# Side-chain changes in an antibody Fv against a polyketide cyclase

The target was a polyketide cyclase from the Bacteroidota/Chlorobiota group.

Target sequence: MWTTEVSRKTTATKEQIWKLWADVPNWNVWDAEVETSELFGQFQTGTKGILKPAGGPKTKFEMTECTKFKSFTDRSFLPLCKMDFIHTMTETKDGLEITHKVVMTGFMTFLFSKIIGSKIKSGLPIAVEKLIKIAEKN

Starting Fv, numbered sequentially along each chain: VH: EVQLVQSGAEVKKPGSSVKVSCKASGYTSTEYYIHWVRQAPGQGLEWIGEIFPDNGATKYNQKFKDRATLTVDKSTSTAYMELSSLRSEDTAVYYCARRELSDSLRIFYVWGQGTLVTVSS VL: DIQMTQSPSSVSASVGDRVTITCKASQSVYKNLAWYQQKPGKSPKLLIYKTGNLASGVPSRFSDSGSGTDFTLTISSLQPEDFATYFCQQSFLGTYTFGGGTKVEIK

A model of the two together, with the target as the first chain:
């Protein structure tokens, strides 16, 4: 199992963050590691989509969890490996805390963590910080 | 192929309600969105809201949230827009428009012919 | 709400003229902008989507440019059939706002 995560606090409301998370075609606005993304239906558990990472092939994904104003998870499928992109928001005394977490599992996790893990780890904080900056203005 | 056919023109009194229908015909999938947009005489277009016919889920322009109700009858492939508490400024042509599910571009390829709703005393 | 300010409200031009119509968004909509043509008594017809993508069957004399807040539609050589009203539409964050329209009148 390979994992990485980032947490940041924001003055944005849960509604401001949710609007950006749910706007799947515009994930590349705040996440430079996404070239294109498309969801084939509503932003809810079970909906399928396709994502093209920057410098990589198109990859199918599925929404495995979606709880409005709380969390969602999209799961990408690689050969003998799956990646969970887990997104949570937590209300605290000092504002809203946003966590983006990636979990790789499966027989080929060692291989794929070597291929793409460093890019995910370096890109995740940049994406969360940009998401927050955009949400605070909208 | 795909056509959206709307109900006929209506004349309403202030304070009443109107319900406009939009029937889809031709080749259609079950997974698409129906949007409602209006155009007052000599004015631009104004988005009212959307409905996903498969499960009835709706989203509204905040301006219309308290007065507009979008529904669907899946058995007849017909969407409905109801606007209550009508005022003279609600006089407009009301359009339905289809947005394909797999097309995340959020554009309207297919439009109904429009339904004129006139609100006068 | 993201407001779209469209200008001019009308333009009078001759066949063969270059016509430019602008839309300005109250905040960035990135490239989430479409253009529609509407002839009297008809419903709107899509011309251009996601900034830079010409819809099927639309003549190449139609083009657009822009990103963020400032967008233009250009008709490079106006034809008699281009008499119509033109609208921009933004769709950022799954909301929909239209410009007020530009009536193109052919002399």
């Amino acid at each position: 199992m390979w994992t990485t995560e980032v947490s940041r606090k924001t003055t944005a409301t849960k509604e401001q963050i949710w609007k950006l998370w749910a706007d799947v075609p515009n994930w590349n606005v705040w996440d430079a590691e996404v070239e294109t993304s498309e969801l084939f239906g509503q932003f809810q558990t079970g909906t399928k989509g396709i994502l093209k990472p920057a410098g990589g092939p198109k990859t199918k994904f599925e929404m495995t969890e979606c709880t409005k104003f709380k969390s969602f998870t999209d799961r990408s499928f690689l050969p003998l490996c799956k990646m969970d992109f887990i997104h949570t928001m937590t209300e605290t005394k000092d504002g809203l805390e946003i966590t983006h977490k990636v979990v790789m599992t499966g027989f080929m996790t060692f291989l794929f963590s070597k291929i793409i893990g460093s890019k995910i780890k370096s890109g995740l904080p940049i994406a969360v910080e940009k998401l927050i900056k955009i949400a605070e203005k909208n | 192929e795909v056509q959206l056919v709307q109900s006929g023109a209506e004349v309403k009194k202030p304070g009443s309600s109107v319900k406009v229908s939009c029937k889809a015909s031709g080749y259609t999938s079950t997974e698409y969105y129906i949007h409602w947009v209006r155009q007052a005489p000599g004015q631009g277009l104004e988005w009212i809201g959307e409905i996903f016919p498969d499960n009835g889920a709706t989203k509204y322009n905040q301006k219309f949230k308290d007065r507009a109700t979008l529904t669907v009858d899946k058995s007849t492939s017909t969407a409905y827009m109801e606007l209550s508490s009508l005022r003279s400024e609600d006089t407009a042509v009301y359009y339905c428009a289809r947005r394909e599910l797999s097309d995340s571009l959020r554009i309207f390829y297919v439009w109904g012919q429009g339904t004129l709703v006139t609100v006068s005393s | 709400d993201i407001q779209m300010t469209q200008s001019p409200s009308s333009v009078s031009a001759s066949v063969g003229d270059r016509v430019t119509i602008t839309c300005k968004a109250s905040q960035s909509v990135y490239k989430n902008l479409a253009w529609y043509q509407q002839k009297p008594g008809k419903s709107p017809k899509l011309l251009i989507y996601k900034t830079g993508n010409l819809a099927s069957g639309v003549p190449s004399r139609f083009s657009d440019s822009g990103s963020g807040t400032d967008f233009t539609l250009t008709i490079s050589s106006l034809q008699p059939e281009d008499f119509a009203t033109y609208f921009c539409q933004q769709s950022f964050l799954g909301t929909y706002t239209f410009g007020g329209g530009t009536k193109v009148e052919i002399k």

All structures and effects here came from comparing computed predictions, and none was measured.

## Step 1: VH Y33L

The predicted effect of VH Y33L, in CDR-H1, was negative. The tyrosine had rested against target Q42, whereas leucine found no steady partner, and VH L101 lost its contact with target F40. Leucine was probably too short to replace the ring. The starting design remained the current lead.

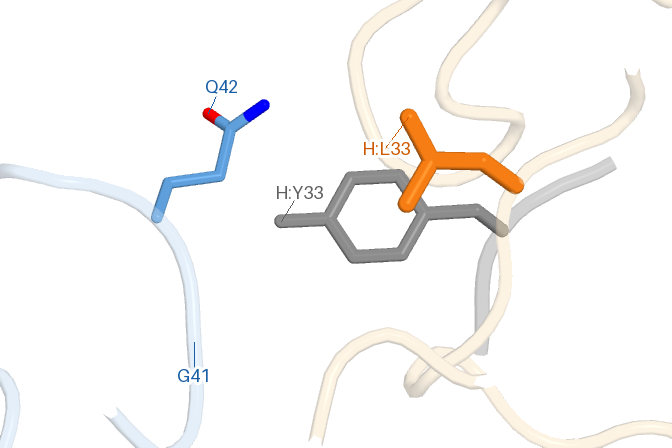
VH Y33L, with the old side chain in gray, the new one in orange, and target G41 and Q42 in blue. In every panel, a dashed line is a polar contact in that particular model; the text goes by what most predictions agree on, which may be fewer bonds.

## Step 2: VH S102I

In CDR-H3, VH S102I was predicted to be harmful. Serine had sat against target F40, but isoleucine only grazed target K58. The Fv shifted, and VH F52 and N55 lost their hold on target Q42. New hydrogen bonds from VH Y33 to the target backbone apparently did not compensate, and the change was dropped.

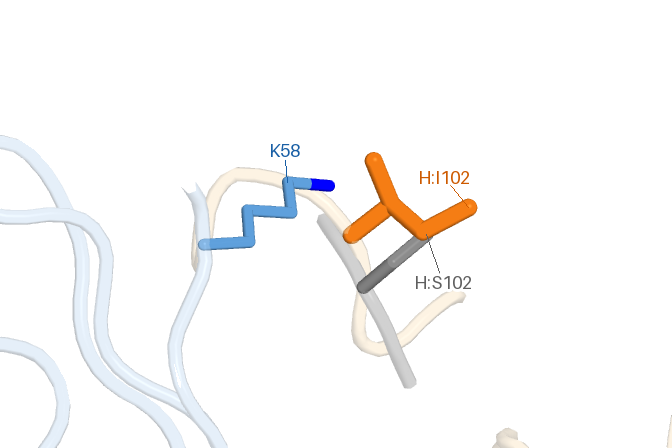
VH S102I near target K58, with the old binder laid onto the new pose.

## Step 3: VH Y33F/E100K

VH Y33F/E100K, spanning CDR-H1 and CDR-H3, had a positive predicted effect and became the current lead. Phenylalanine kept the ring without the hydroxyl and touched target G41 as well as Q42. Nearby, VH L101 gained a backbone-to-backbone hydrogen bond with target G41, and VH D103 bonded to the backbone of target L39.

VH position 100 made no steady contact before or after, so any effect of its charge reversal was presumably indirect. Neither change was tried alone, and the credit belonged to the pair.

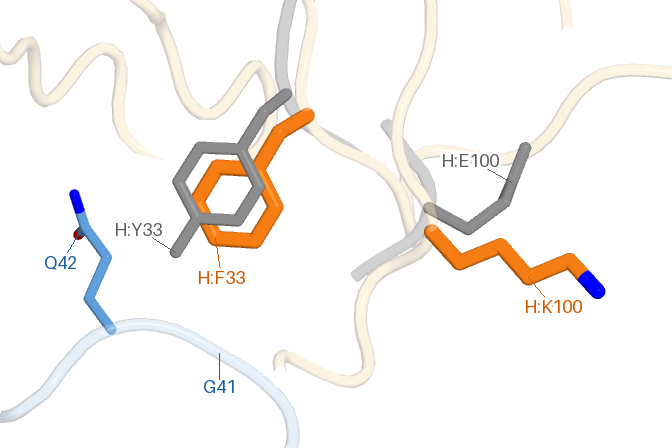
VH Y33F/E100K with target G41 and Q42.

## Step 4: VH A57G/R106K

Combining changes in CDR-H2 and CDR-H3, VH A57G/R106K was predicted to be very harmful. VH position 57 stayed at the fringe of the interface. The arginine had formed a salt bridge with target D23, while lysine stayed beside target P25 and hydrogen-bonded to N26 instead. The Fv moved, drawing VH F33 and F52 from target Q42 to F40. This step alone could not show which change was responsible.

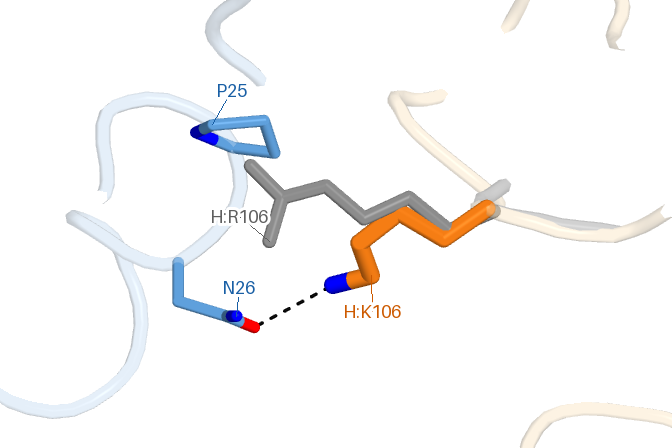
VH R106K with target P25 and N26, the old binder superimposed on the new pose.

## Step 5: VH S104R and VL G94A

A strongly negative predicted effect followed VH S104R with VL G94A. The CDR-H3 serine had lain against target E38, and the CDR-L3 glycine had brushed target D23. An arginine near a glutamate might look attractive, but the variant could not be placed reliably on the target. Both changes enlarged small residues, so crowding was plausible, though there were no new contacts to confirm it.

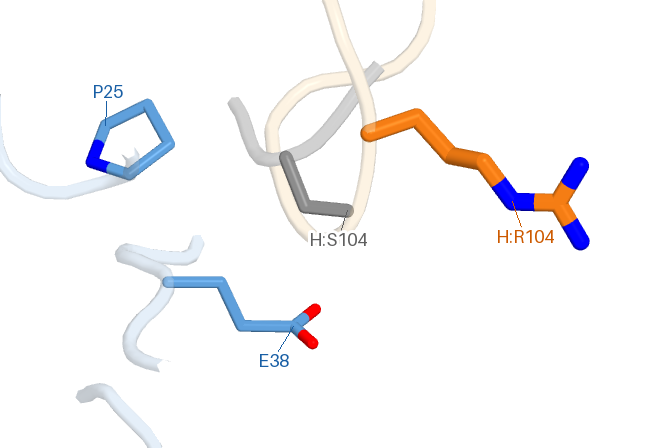
VH S104R near target P25 and E38, with the variant laid onto the earlier design's pose.

## Step 6: VH S102L/R106K and VL T51V

VH S102L/R106K together with VL T51V was predicted to be harmful. VH S102 had hydrogen-bonded to target E38 and touched F40. In a shifted pose, leucine spread across target T36, S37, E38, I50 and K58, and its backbone bonded to E38. VH K106 again traded the salt bridge with target D23 for a hydrogen bond to N26, while VL position 51, in CDR-L2, stayed out of contact. The leucine's broad footprint apparently did not repay the losses, which included ring contacts at target G41 and Q42.

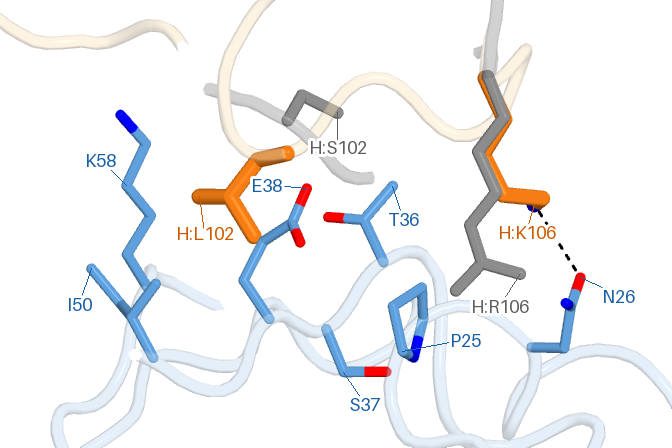
VH S102L/R106K with target P25, N26, T36, S37, E38, I50 and K58, the old binder laid onto the new pose.

## Step 7: VH S102L

On its own, VH S102L had a strongly negative predicted effect. Leucine left the serine's place by target F40 for the same mostly strand surface as in step 6, and VH F33 and F52 again came away from target Q42. A side chain could thus gain contacts while the design as a whole suffered, probably because the remaining residues fitted the shifted pose poorly.

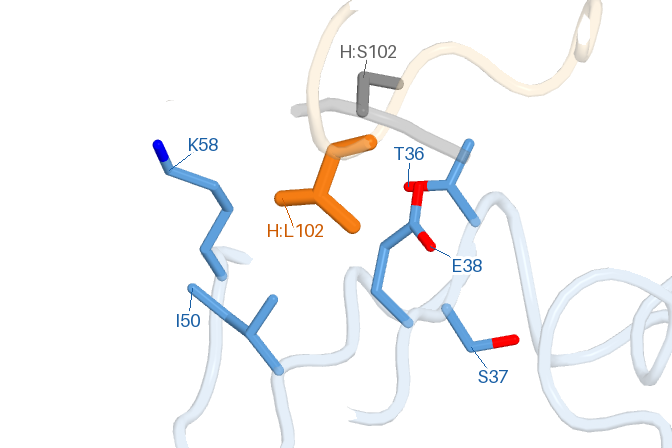
VH S102L with target T36, S37, E38, I50 and K58, the old binder overlaid on the new pose.

## Step 8: VH R106K

The single change VH R106K was predicted to be very harmful. This time lysine kept both the salt bridge to target D23 and the contact with P25, so its own contacts did not explain the result. The pose shifted, however, and VH L101 lost its backbone bond to target G41, even as VH R99 gained a salt bridge to target E38. Arginine's longer reach may have helped hold this version of CDR-H3 in place.

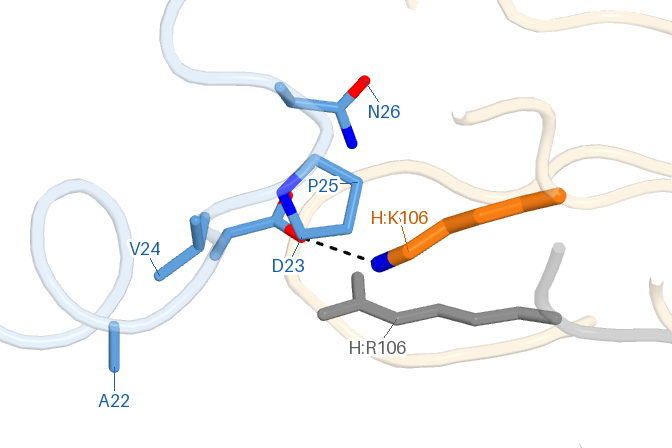
VH R106K beside the target stretch from A22 to N26.

## Step 9: VH L101I and VL Y30A/K50E

For VH L101I with VL Y30A/K50E, the predicted effect was strongly negative. VH L101 had lain over target F40 and G41, VL Y30 in CDR-L1 had covered target V29, and VL K50 in CDR-L2 had skimmed target P25 and N26. No reliable pose emerged for the variant. Branching near the backbone, loss of a ring and reversal of a charge were all possible causes.

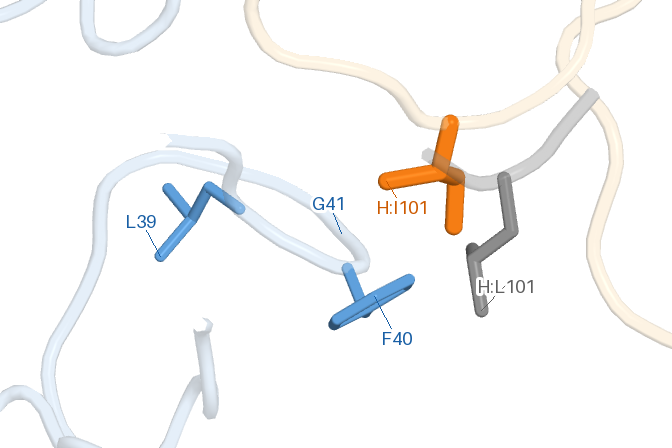
VH L101I with target L39, F40 and G41, the variant placed on the earlier design's pose.

## Step 10: VH A57G

Tried alone, VH A57G was predicted to be helpful, and it joined VH Y33F/E100K in the current lead. Alanine had made only glancing contact with target Q42, whereas the glycine backbone hydrogen-bonded to it. Removing the methyl group probably let CDR-H2 approach more closely. Together with step 8, this pointed to VH R106K as the source of harm in step 4.

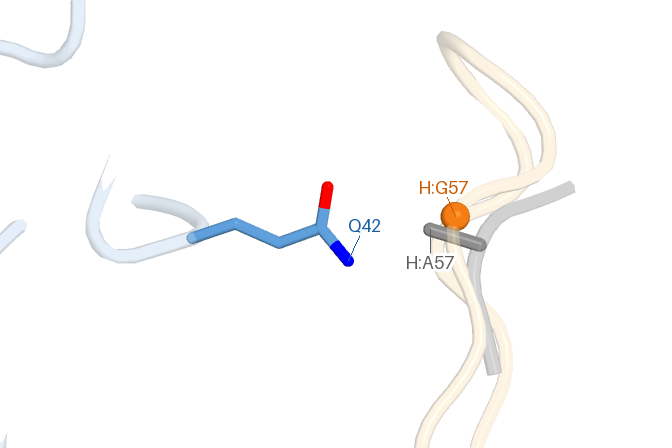
VH A57G beside target Q42.

## Step 11: VH F33W/L101I and VL L93V

VH F33W/L101I plus VL L93V was predicted to be very harmful. VH F33 and L101 had covered the target loop from F40 to Q42, while VL L93 in CDR-L3 had nestled against target K19, L20 and D23. With both patches altered, the Fv had no dependable placement. Each change kept a hydrophobic side chain, suggesting that size and shape mattered, but none could be singled out.

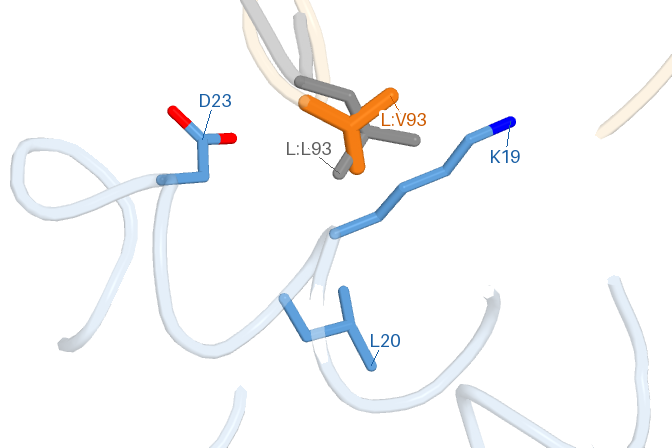
VL L93V with target K19, L20 and D23.

## Step 12: VH F33E and VL Y30F

Pairing VH F33E with VL Y30F gave a strongly negative predicted effect. Glutamate lost the ring's contacts with target G41 and Q42, and the backbone bonds from VH G57 and L101 to that loop disappeared. VL F30 kept the contact with target V29 and added I134. The losses clustered around the glutamate, making it the likelier cause, although it was not tested alone.

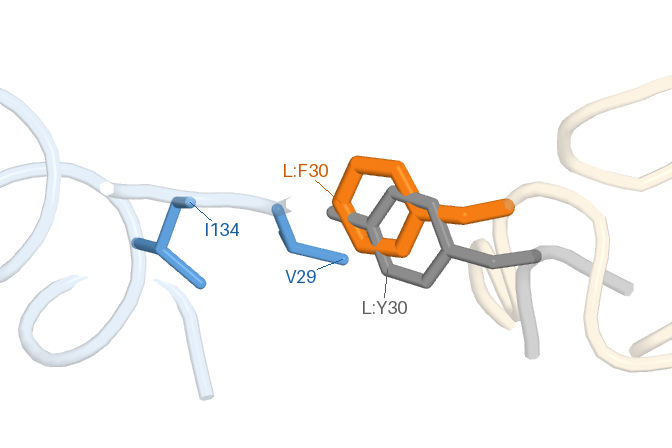
VL Y30F with target V29 and I134.

## Step 13: VH F52L/S102L

The predicted effect of VH F52L/S102L was strongly negative. In CDR-H2, VH F52 had leaned on target Q42, but its replacement met F40 as the Fv shifted. VH L102 reached target T36, S37, I50 and K58, with no bond to E38 to replace the serine's. VH F33 and N55 also let go of target Q42, so the design seemed to surrender its old grip without securing a new one.

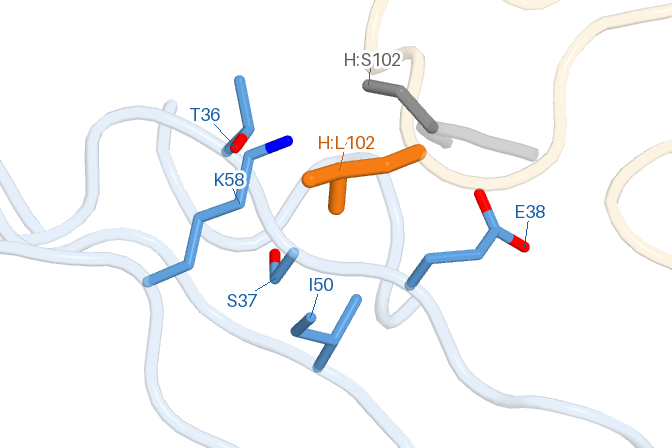
VH S102L with target T36, S37, I50 and K58, the old binder laid onto the new pose.

## Step 14: VH S102L/S104G/R106K

Within CDR-H3, VH S102L/S104G/R106K was predicted to be helpful, and all three changes entered the current lead. Both serines had hydrogen-bonded to target E38. In the shifted pose, VH L102 lay across target T36, S37, E38, I50 and K58, with backbone bonds to both T36 and E38, while VH G104 just brushed target T36. VH K106 bonded to target N26 in place of the arginine's bridge to D23, and VH F33 and F52 settled on target F40.

VH S102L and R106K had each been predicted to be very harmful alone, and harmful together in step 6. Glycine may have given the loop the room or flexibility to suit the new pose. That remained an inference, since VH S104G was never tried alone and step 6 also carried VL T51V.

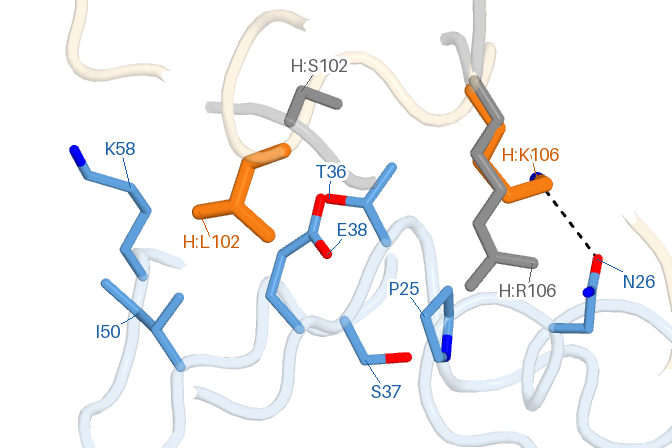
VH S102L/R106K with target P25, N26, T36, S37, E38, I50 and K58, the old binder superimposed on the new pose.

## Step 15: VH G104Q

VH G104Q was predicted to be harmful. Glutamine made fuller contact with target T36 than glycine had, but VH L102 lost its backbone bond to that residue. This fitted the idea that a side chain at VH position 104 hindered the loop's approach to the strand, and glycine was kept.

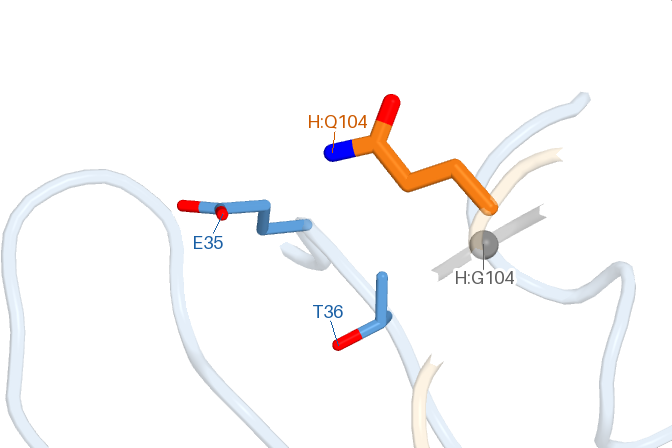
VH G104Q with target E35 and T36.

## Step 16: VH F33Y

Restoring the original tyrosine through VH F33Y had a strongly negative predicted effect. Phenylalanine had rested on target E38 and F40, whereas tyrosine hydrogen-bonded to the backbone of target G41. The Fv moved, and although VH K106 gained a salt bridge to target D23, VH L101 lost target F40 and VH L102 lost its bond to target T36. Satisfying the hydroxyl seemed to pull CDR-H3 out of position.

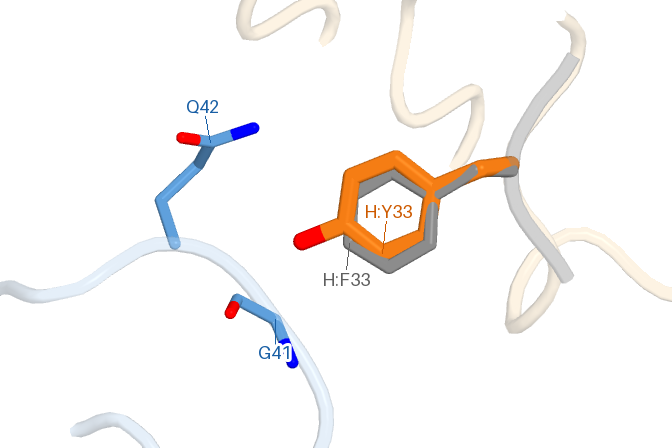
VH F33Y with target G41 and Q42, the old binder overlaid on the new pose.

## Step 17: VH L102H/D103N

VH L102H/D103N was predicted to be very harmful. Histidine gave up the leucine's whole patch, including the backbone bonds to target T36 and E38, and only grazed target F40. VH position 103 lost merely a faint touch on target T36. Replacing leucine with a polar ring was therefore the likelier cause, though the changes were not separated.

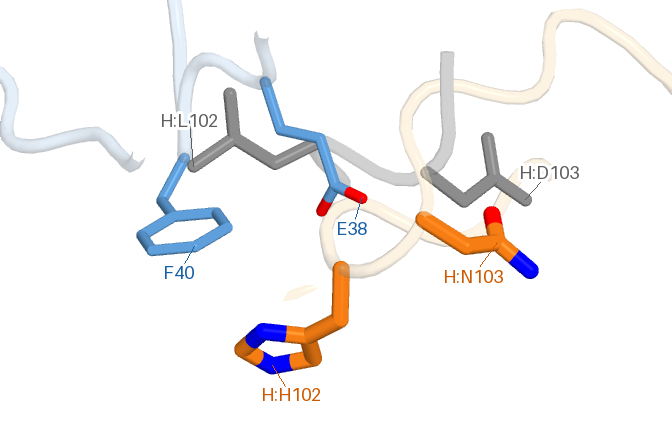
VH L102H/D103N with target E38 and F40, the old binder laid onto the new pose.

## The resulting design

The best design was the current lead from step 14, carrying VH Y33F/A57G/E100K/S102L/S104G/R106K with VL unchanged. Relative to the start, the combined predicted effect was strongly positive.

Final Fv: VH: EVQLVQSGAEVKKPGSSVKVSCKASGYTSTEYFIHWVRQAPGQGLEWIGEIFPDNGGTKYNQKFKDRATLTVDKSTSTAYMELSSLRSEDTAVYYCARRKLLDGLKIFYVWGQGTLVTVSS VL: DIQMTQSPSSVSASVGDRVTITCKASQSVYKNLAWYQQKPGKSPKLLIYKTGNLASGVPSRFSDSGSGTDFTLTISSLQPEDFATYFCQQSFLGTYTFGGGTKVEIK

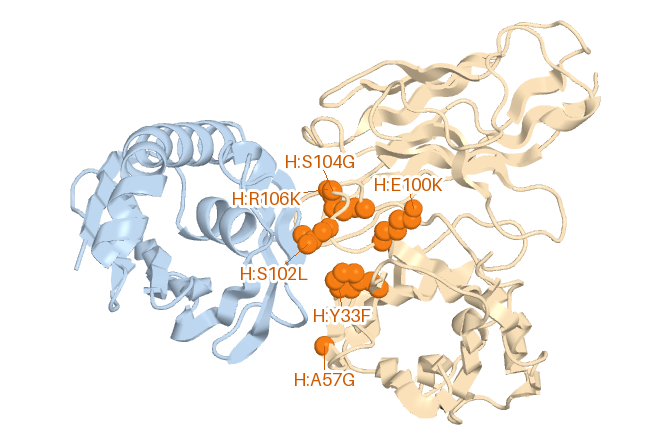
The final complex, with the target in pale blue, the binder in pale orange and the side chains that differ from the start as orange spheres.

## What this target wants from a binder

The predictions favored nonpolar side chains around target F40, supplied by VH F33, F52 and L101, with VH R99 pairing with the charge of target E38. They also favored leucine at VH 102, lying across target T36 to E38, I50 and K58 with its backbone bonded to the strand, but only in the company of VH G104 and K106. Glycine at VH 57 was predicted to be helpful in the earlier pose, and in the final one the backbone of neighboring VH T58 held target Q42.

On the other side of the site, target N26 took hydrogen bonds from VH K106, VL N32 and the VL S91 backbone. The rings of VL Y30 and F92 covered target V29, VL L93 met target K19 and L20, and the backbone of VL L93 and G94 bonded to target D23. These VL preferences were less certain, because no VL change was tried alone.

The predictions disfavored leucine or tyrosine in place of phenylalanine at VH 33, glutamine at VH 104, and the isolated changes at VH 102 or 106. Combinations containing VH F33E, F33W, L101I, L102H or S104R also fared badly. Overall, they favored a CDR-H3 whose residues suited the same pose over added contacts at any one position.